The target is an ATP synthase alpha subunit C-terminal domain-containing protein from Alphaproteobacteria.

Target sequence: MKLELAQYREMAAFAQFGSDLDASTQKLLNRGSKLTELLKQKQFSPMTVAEQVISVFCGVRGYLDDIELKDIAQFESKIIEKCKSEKPEIIESISASGKLEEDTEKLLVEIINEFKKNLN

Starting nanobody, numbered sequentially along the chain: QVQLQESGGGLVQPGGSLRLSCAASGDIVITIMTGWYRQAPGHQRELVAVKMDAGPTAYTESVKGRFTISRDNARKMVYLQMNSLKPEDTAVYYCNADVLLIRNNPLLQYEYWGQGTQVTVSS

A model of the two together, with the target as the first chain:
């Protein structure tokens, strides 16, 4: 089982050459580091399909970009908890369909944005 | 399972353009990252371009400003627009993707490759 994204690892090698990377590449490397951390943690944690989808969605869509690596596990846990308590239909929809439907995605985005506002 | 199928390669003159396409099929839940690699005869395969789903892109230095990676989520397509082509761009181009599939096991991250499409730039 791979624990890291192959493309991210190749791009991360360029980070050893310092700050001359363009902004888009730096953003990709930052997001890739967050996703790599998420995937490592899931190797050791039993998660349902819906919980896994929510977690990876946060990483892919950039909601972890401003979250430090050491805080990702807690952020993930709290987002999942908030979905379960406030909008369980998100988890129910993903579990039933095996997909992240457009309407469900909108609800998930709302919960993530609300949670992130309350961090400050 | 997931399959990736490239198309759009061919023979083109220097300065010309090609658009490569990569069609993904299968029950993909989330595409995490997609990319294009290329391999010229006698060389190692190298990363050309990478894109996160609805996110940032990165390119190898030799193609910056000339190549653009893009994605059509509705059609499950990834594209590589290649402009101002040079003889040095001659290679087999491979589509690659990291995806999340539904299984009972929480560690269901998979990497897939296409079969490759030939791009030849010659005068």
């Amino acid at each position: 089982m791979k624990l890291e994204l192959a493309q991210y690892r190749e791009m991360a090698a360029f980070a050893q050459f310092g700050s001359d990377l363009d902004a888009s590449t730096q953003k990709l490397l930052n997001r890739g580091s967050k996703l790599t951390e998420l995937l490592k943690q899931k190797q050791f944690s039993p998660m349902t399909v819906a919980e896994q989808v929510i977690s990876v969605f946060c990483g892919v869509r950039g909601y972890l970009d401003d979250i430090e690596l050491k805080d990702i596990a807690q952020f993930e846990s709290k987002i999942i908890e908030k979905c379960k308590s406030e909008k369980p239909e998100i988890i129910e929809s993903i579990s039933a369909s095996g997909k992240l439907e457009e309407d469900t995605e909108k609800l998930l985005v709302e919960i993530i944005n609300e949670f992130k506002k309350n961090l400050n | 399972q997931v399959q990736l199928q490239e198309s759009g390669g061919g023979l083109v003159q220097p300065g010309g353009s090609l658009r490569l396409s990569c069609a993904a099929s299968g029950d993909i839940v989330i595409t995490i990252m997609t990319g294009w690699y290329r391999q010229a005869p006698g060389h190692q395969r190298e990363l050309v371009a990478v894109k996160m789903d609805a996110g940032p892109t990165a390119y190898t230095e030799s193609v910056k400003g000339r190549f653009t990676i893009s994605r059509d989520n509705a059609r499950k397509m990834v594209y590589l627009q290649m402009n101002s082509l040079k003889p040095e761009d001659t290679a087999v181009y491979y589509c690659n993707a990291d995806v999340l599939l539904i299984r009972n096991n929480p560690l269901l991250q998979y990497e897939y490759w296409g079969q490759g499409t030939q791009v030849t730039v010659s005068s």

Every structure and binding outcome here is predicted from models of the complex, and none is measured.

Does Q109L strengthen or weaken the modelled complex? The binder's Gln109, in CDR3, only grazes the target's N-terminal stretch and Leu39. The substitution strengthens it, and this design becomes the template for the next step. Leu109 rests against the target's Leu3 and Leu5, which probably suit a hydrocarbon side chain better than a polar amide.

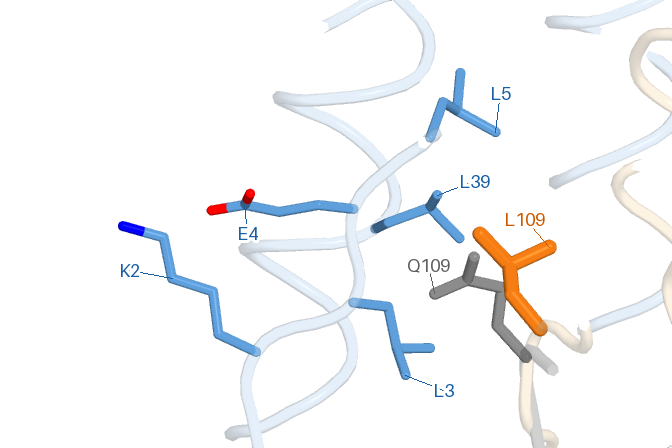
Q109L beside target Leu3, Leu5 and Leu39, with the old side chain in gray, the new one in orange and target residues in blue. These views use one predicted model apiece and draw its polar contacts as dashes; the text follows the consensus of the predictions, so the two can differ.

With D98F/L100V, would the binder be expected to hold the target more firmly? In CDR3, Asp98 touches the target's Leu5 and hydrogen-bonds to its Ala6 backbone, while Leu100 lies against target Val53 and Val56. No, far less firmly, so the template stays. Phe98 meets target Gln7 but cannot make that hydrogen bond, and the shorter Val100 hardly reaches Val56. Either loss could be responsible.

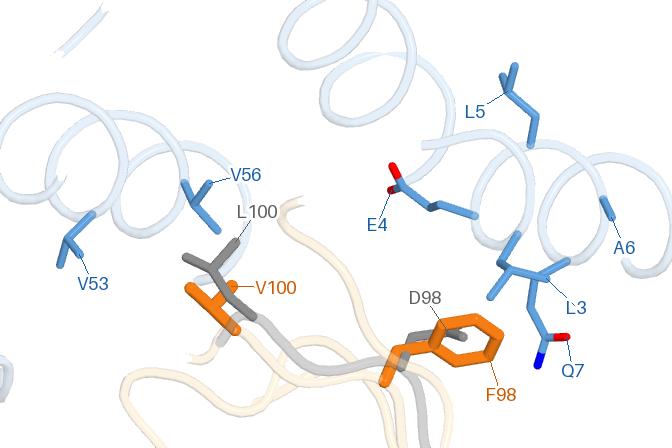
D98F/L100V with target Leu5, Ala6, Gln7, Val53 and Val56.

Does V29I/T31L/L109Y improve or worsen predicted binding? In CDR1, Val29 touches the target's Val53 and Thr31 brushes its Val60; Leu109 sits on target Leu3 and Leu5. It worsens binding and is dropped. Ile29 keeps its partner, Leu31 finds no stable one, and Tyr109 spreads out, hydrogen-bonding to the target backbone from Lys2 to Glu4. The added contacts do not explain the decline.

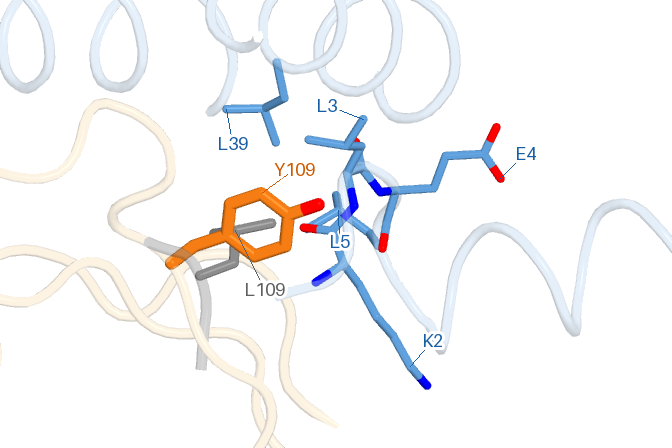
L109Y with target Lys2 through Leu5 and Leu39.

Is the modelled complex stronger or weaker with M33S/P56L? Met33 in CDR1 leans on the target's Gln7 and Tyr8, and Pro56 in CDR2 on its Lys27 and Leu28. It is weaker, and the template stands. Ser33 hydrogen-bonds to target Gln7 and Leu56 adds target Arg31, but the binder's Ile32, Tyr37 and Met52 each lose a contact. Those losses may outweigh the gains.

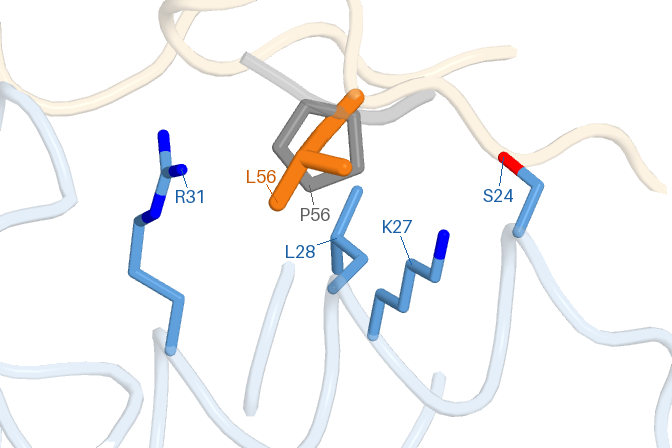
P56L with target Ser24, Lys27, Leu28 and Arg31.

Would P106R give the binder a firmer predicted hold? Pro106, in CDR3, makes only glancing contact with the target's Gln52. Yes, a firmer one, and it joins the template. Arg106 merely skims target Val49, but the binder's Leu107 now meets target Val53 and its Glu111 meets target Leu3, while a few contacts elsewhere lapse. The benefit may be indirect, since removing proline frees the loop's backbone to settle differently.

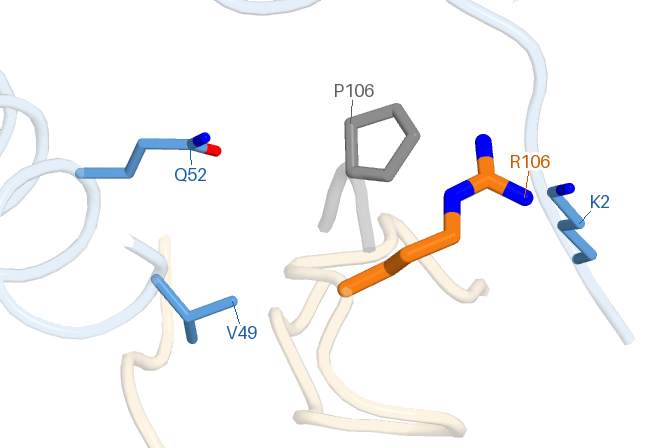
P106R with target Lys2, Val49 and Gln52.

Is predicted binding better or worse with N96K/D98E? In the current template's CDR3, Asn96 has no lasting target contact and Asp98 touches the target's Leu3. It is better, and both substitutions carry forward. Lys96 lies along target Gln7, while Glu98 touches target Leu5 and hydrogen-bonds to Gln7 and to the backbone of Ala6 and Gln7. The binder's Met33 and Gly35 also gain backbone hydrogen bonds to that glutamine. Longer side chains plausibly bring this polar network within reach, though their shares cannot be separated.

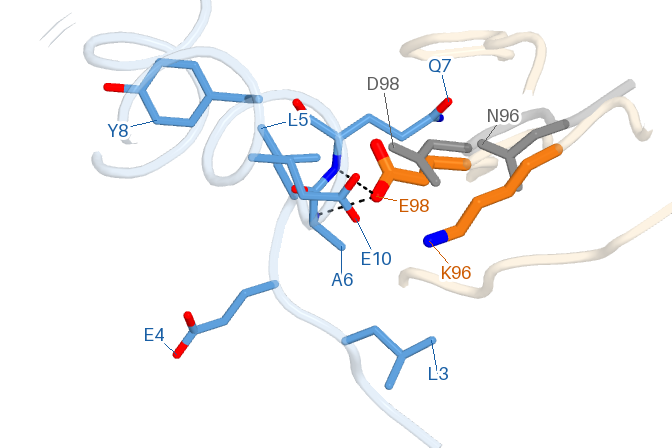
N96K/D98E with target Leu5, Ala6, Gln7 and Glu10.

Does I32L/Y59E strengthen or weaken the computed complex? Ile32 in CDR1 rests on the target's Leu5, and Tyr59 in CDR2 grazes its Met11. It does neither, so the template is kept. Leu32 holds Leu5 and adds target Val60, but Glu59 puts a negative charge near target Asp22, and several other contacts fade. Gains and costs may cancel.

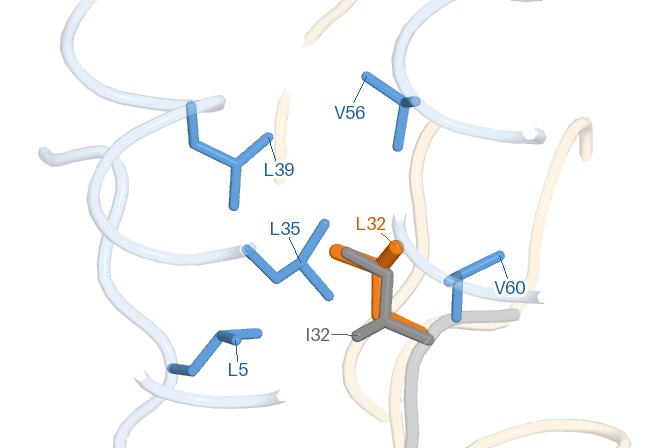
I32L with target Leu5, Leu35, Leu39, Val56 and Val60.

Given T34E/P56L/L100F, would the binder be expected to grip more firmly? Thr34 in CDR1 brushes the target's Gln7, Pro56 touches its Ser24, Lys27 and Leu28, and Leu100 its Val56. No, about as firmly as before, and none is adopted here. Glu34 stays peripheral, Leu56 trades target Ser24 for Arg31, and Phe100 adds target Leu39. The loss of the salt bridge between binder Lys64 and target Asp22 may help offset the new packing.

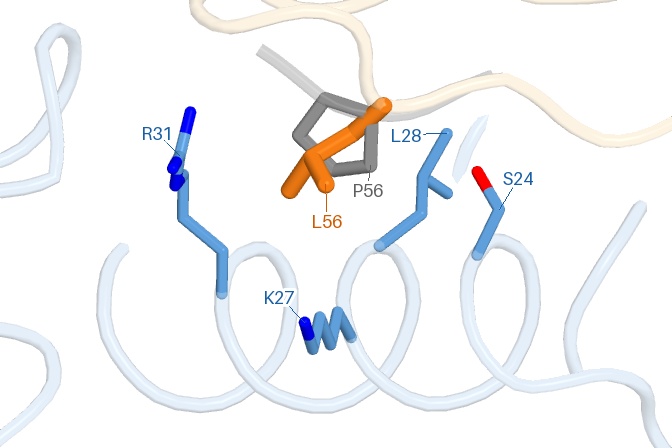
P56L with target Ser24, Lys27, Leu28 and Arg31.

Does N105L improve or worsen predicted binding? Asn105, in CDR3, scarcely reaches the target's Val49. Neither; it looks neutral, and the template keeps asparagine. Leu105 is just as loosely engaged, so it presumably buries too little surface for its hydrophobicity to matter.

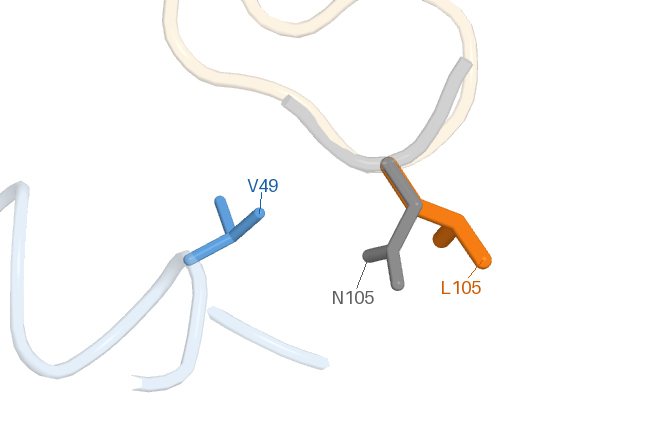
N105L beside target Val49.

Will E98M strengthen or weaken the modelled complex? Glu98 lies against the target's Leu5 and Gln7, hydrogen-bonding to Gln7 and to the backbone of Ala6 and Gln7. It weakens the complex, so glutamate stays. Met98 only brushes target Tyr8, and the binder's Met33 loses its hold on Gln7 too. Methionine has similar length but no carboxylate, which suggests that the position needs a good hydrogen-bond acceptor as well as reach.

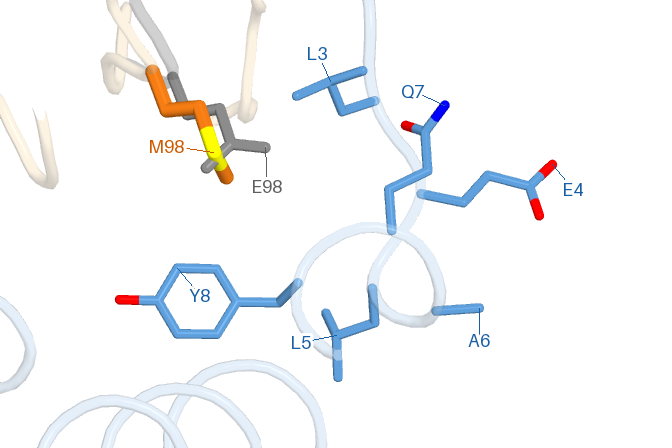
E98M with target Leu5, Ala6, Gln7 and Tyr8.

With M33S/D53A/P56L, would the predicted hold be firmer? Met33 touches the target's Gln7 and Tyr8, with a backbone hydrogen bond to Gln7. In CDR2, Asp53 touches target Val60 and forms a salt bridge with Arg61, while Pro56 meets target Ser24, Lys27 and Leu28. Yes, firmer, and all three enter the template. Ser33 bonds to Gln7 through both backbone and side chain. Ala53 gives up the salt bridge but still touches Arg61 and makes a backbone hydrogen bond to target Arg31, which Leu56 also reaches. M33S/P56L fared worse on an earlier template, so the difference could come from Ala53, the intervening CDR3 substitutions, or both.

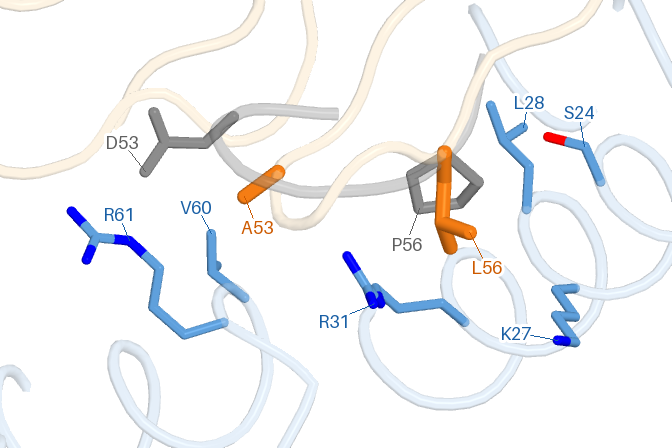
D53A and P56L with target Lys27, Leu28, Arg31, Val60 and Arg61.

Does S33R/V50T/L100Y make predicted binding better or worse? Ser33 hydrogen-bonds to the target's Gln7, Val50 in CDR2 touches its Gln7 and Leu28, and Leu100 its Leu39 and Val56. Much worse, and the template is unchanged. The binder shifts on the target: Arg33 only grazes target Phe14, Thr50 has no stable partner, and Tyr100 keeps only Val56. Disruption around Gln7 is a likely cause, though no single substitution can be blamed.

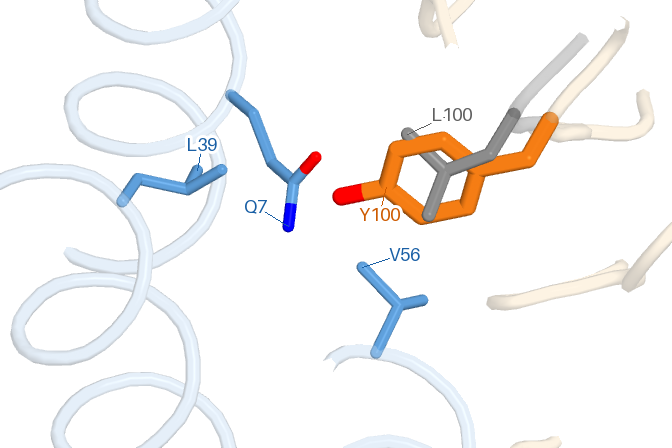
L100Y with target Gln7, Leu39 and Val56.

Does A54L/T57Q/N105D strengthen or weaken the computed complex? In CDR2, Ala54 skims the target's Arg31 and Arg61, and Thr57 makes a backbone hydrogen bond to its Ser24; Asn105 grazes target Val49. It weakens the complex greatly and is set aside. Leu54 presses on target Arg31 and Val60, Gln57 loses contact, and Asp105 stays marginal. The binder moves and its Ser33 lets go of target Gln7, perhaps because extra bulk in CDR2 pushes it out of register.

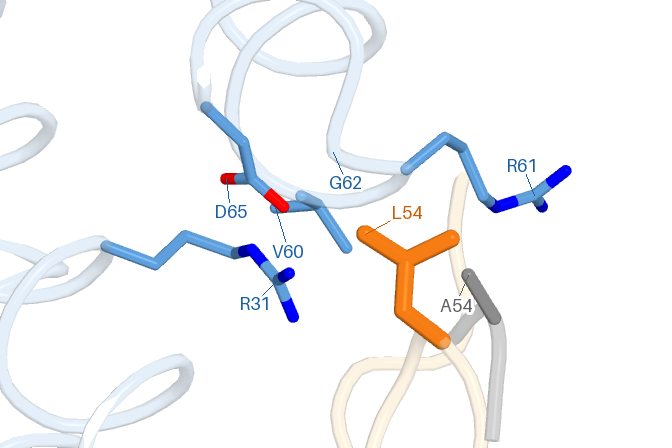
A54L with target Arg31, Val60 and Arg61.

Would S33L/L107Y/L108Y be expected to tighten the binder's hold? Ser33 bonds to the target's Gln7; in CDR3, Leu107 rests on target Gln52 and Val53, and Leu108 has no consistent contact. No, the hold is far looser, and the template remains. Leu33 exchanges its hydrogen bonds for contact with target Leu5, which the binder's Ile32 and Leu109 both lose. Tyr107 keeps only Gln52, and Tyr108 hardly reaches target Met1. Lost polar anchoring and displaced packing may both contribute.

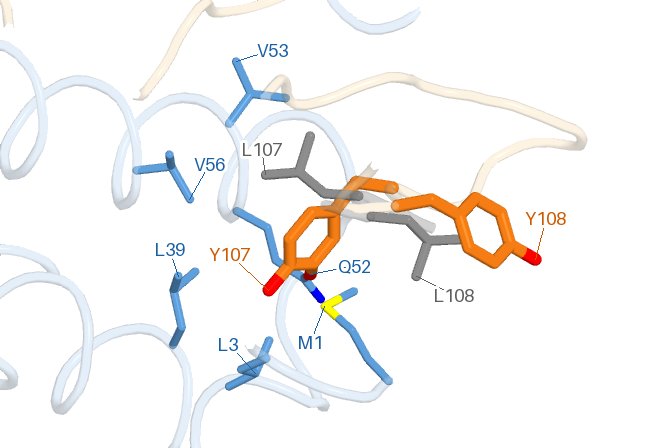
L107Y and L108Y with target Met1, Gln52, Val53 and Val56.

Does L109W improve or worsen predicted binding? Leu109 lies along the target's Leu3, Glu4 and Leu5. It worsens binding, so leucine stays. Trp109 keeps those partners and adds target Leu39, yet the binder's Ser33 and Gly35 lose their backbone hydrogen bonds to target Gln7, and Lys96 loses contact with it. The large ring seems to gain local packing at that network's expense.

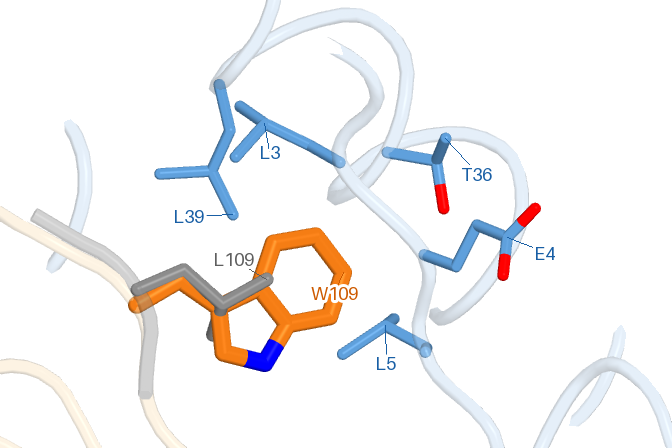
L109W with target Leu3, Glu4, Leu5, Thr36 and Leu39.

Is the modelled complex strengthened or weakened by A58Q/L109F? Ala58 in CDR2 sits against the target's Met11 and Thr25, and Leu109 against its Leu3 through Leu5. It is greatly weakened, and neither substitution is kept. Gln58 hydrogen-bonds to Thr25 and Phe109 retains leucine's partners, but backbone hydrogen bonds from binder Thr57 to target Ser24 and binder Ser33 to target Gln7 disappear. Either larger side chain could be holding the surfaces apart.

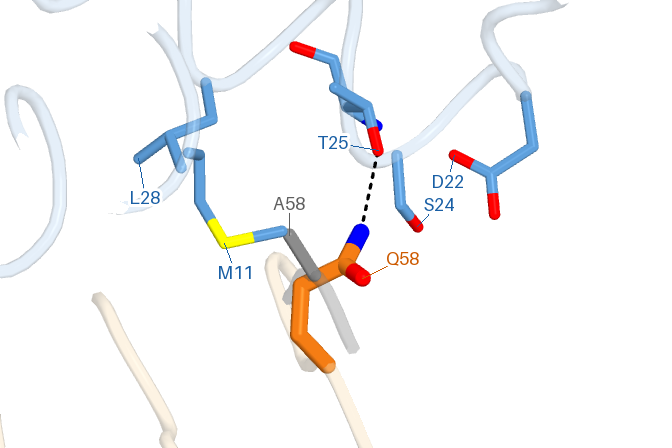
A58Q with target Met11, Ser24, Thr25 and Leu28.

With T34L/A58Y, would the binder be predicted to hold more firmly? Thr34 only brushes the target's Gln7, and Ala58 touches its Met11 and Thr25. No, less firmly, so the template is retained. Both new residues keep the same partners, while the binder's Ser33 and Gly35 lose their backbone bonds to Gln7. Crowding at position 58 would fit both substitutions tried there, although neither was made alone.

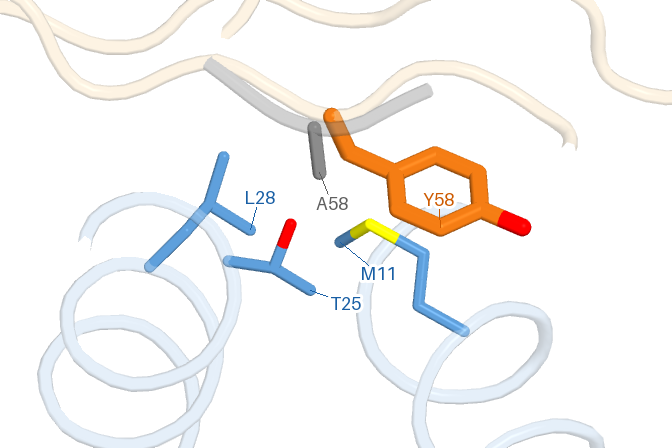
A58Y with target Met11, Thr25 and Leu28.

The best design overall is therefore the template carrying M33S/D53A/P56L/N96K/D98E/P106R/Q109L. Its predicted binding is far better than the starting nanobody's, and its interface is modelled with confidence.

Final sequence: QVQLQESGGGLVQPGGSLRLSCAASGDIVITISTGWYRQAPGHQRELVAVKMAAGLTAYTESVKGRFTISRDNARKMVYLQMNSLKPEDTAVYYCKAEVLLIRNNRLLLYEYWGQGTQVTVSS

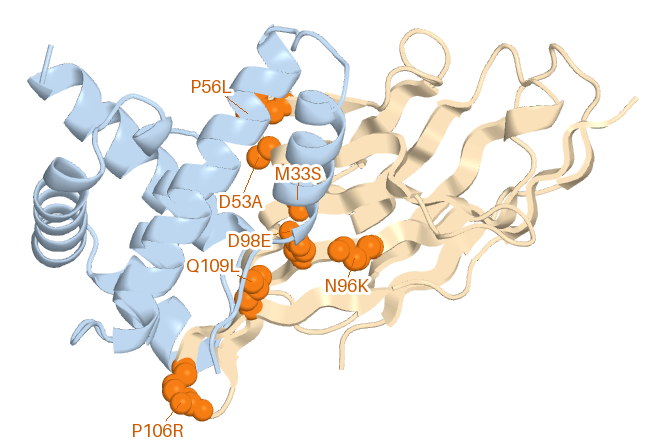
The whole final complex, with the target in pale blue, the binder in pale orange and side chains that differ from the start as orange spheres.

What, then, does this target want? The predictions favor a polar network centered on its Gln7 and the neighboring backbone. The binder supplies it through Glu98, whose carboxylate methionine cannot replace, along with a small hydroxyl-bearing Ser33, the Gly35 backbone and a long Lys96.

Around that network, they favor aliphatic packing: binder Leu109 on target Leu3 and Leu5, Ile32 on Leu5, and Val29, Ile30, Leu100 and Leu107 on the target surface around Val53 and Val56. Arginine is preferred to proline at binder position 106, probably for the loop's shape. In CDR2, the favored design places Val50, Met52 and Leu56 against target Leu28, and keeps alanine at 53, 54 and 58. It retains the salt bridge from binder Lys64 to target Asp22 and does without the one to target Arg61.

The predictions argue against hydrophobic replacements at binder position 98 and tryptophan at 109. More tentatively, because these came in combinations, they disfavor other aromatics at 109, extra bulk at 54 or 58, and leucine or arginine at 33. Above all, they give little reward for added contacts that cost the hydrogen bonds to the target's Gln7.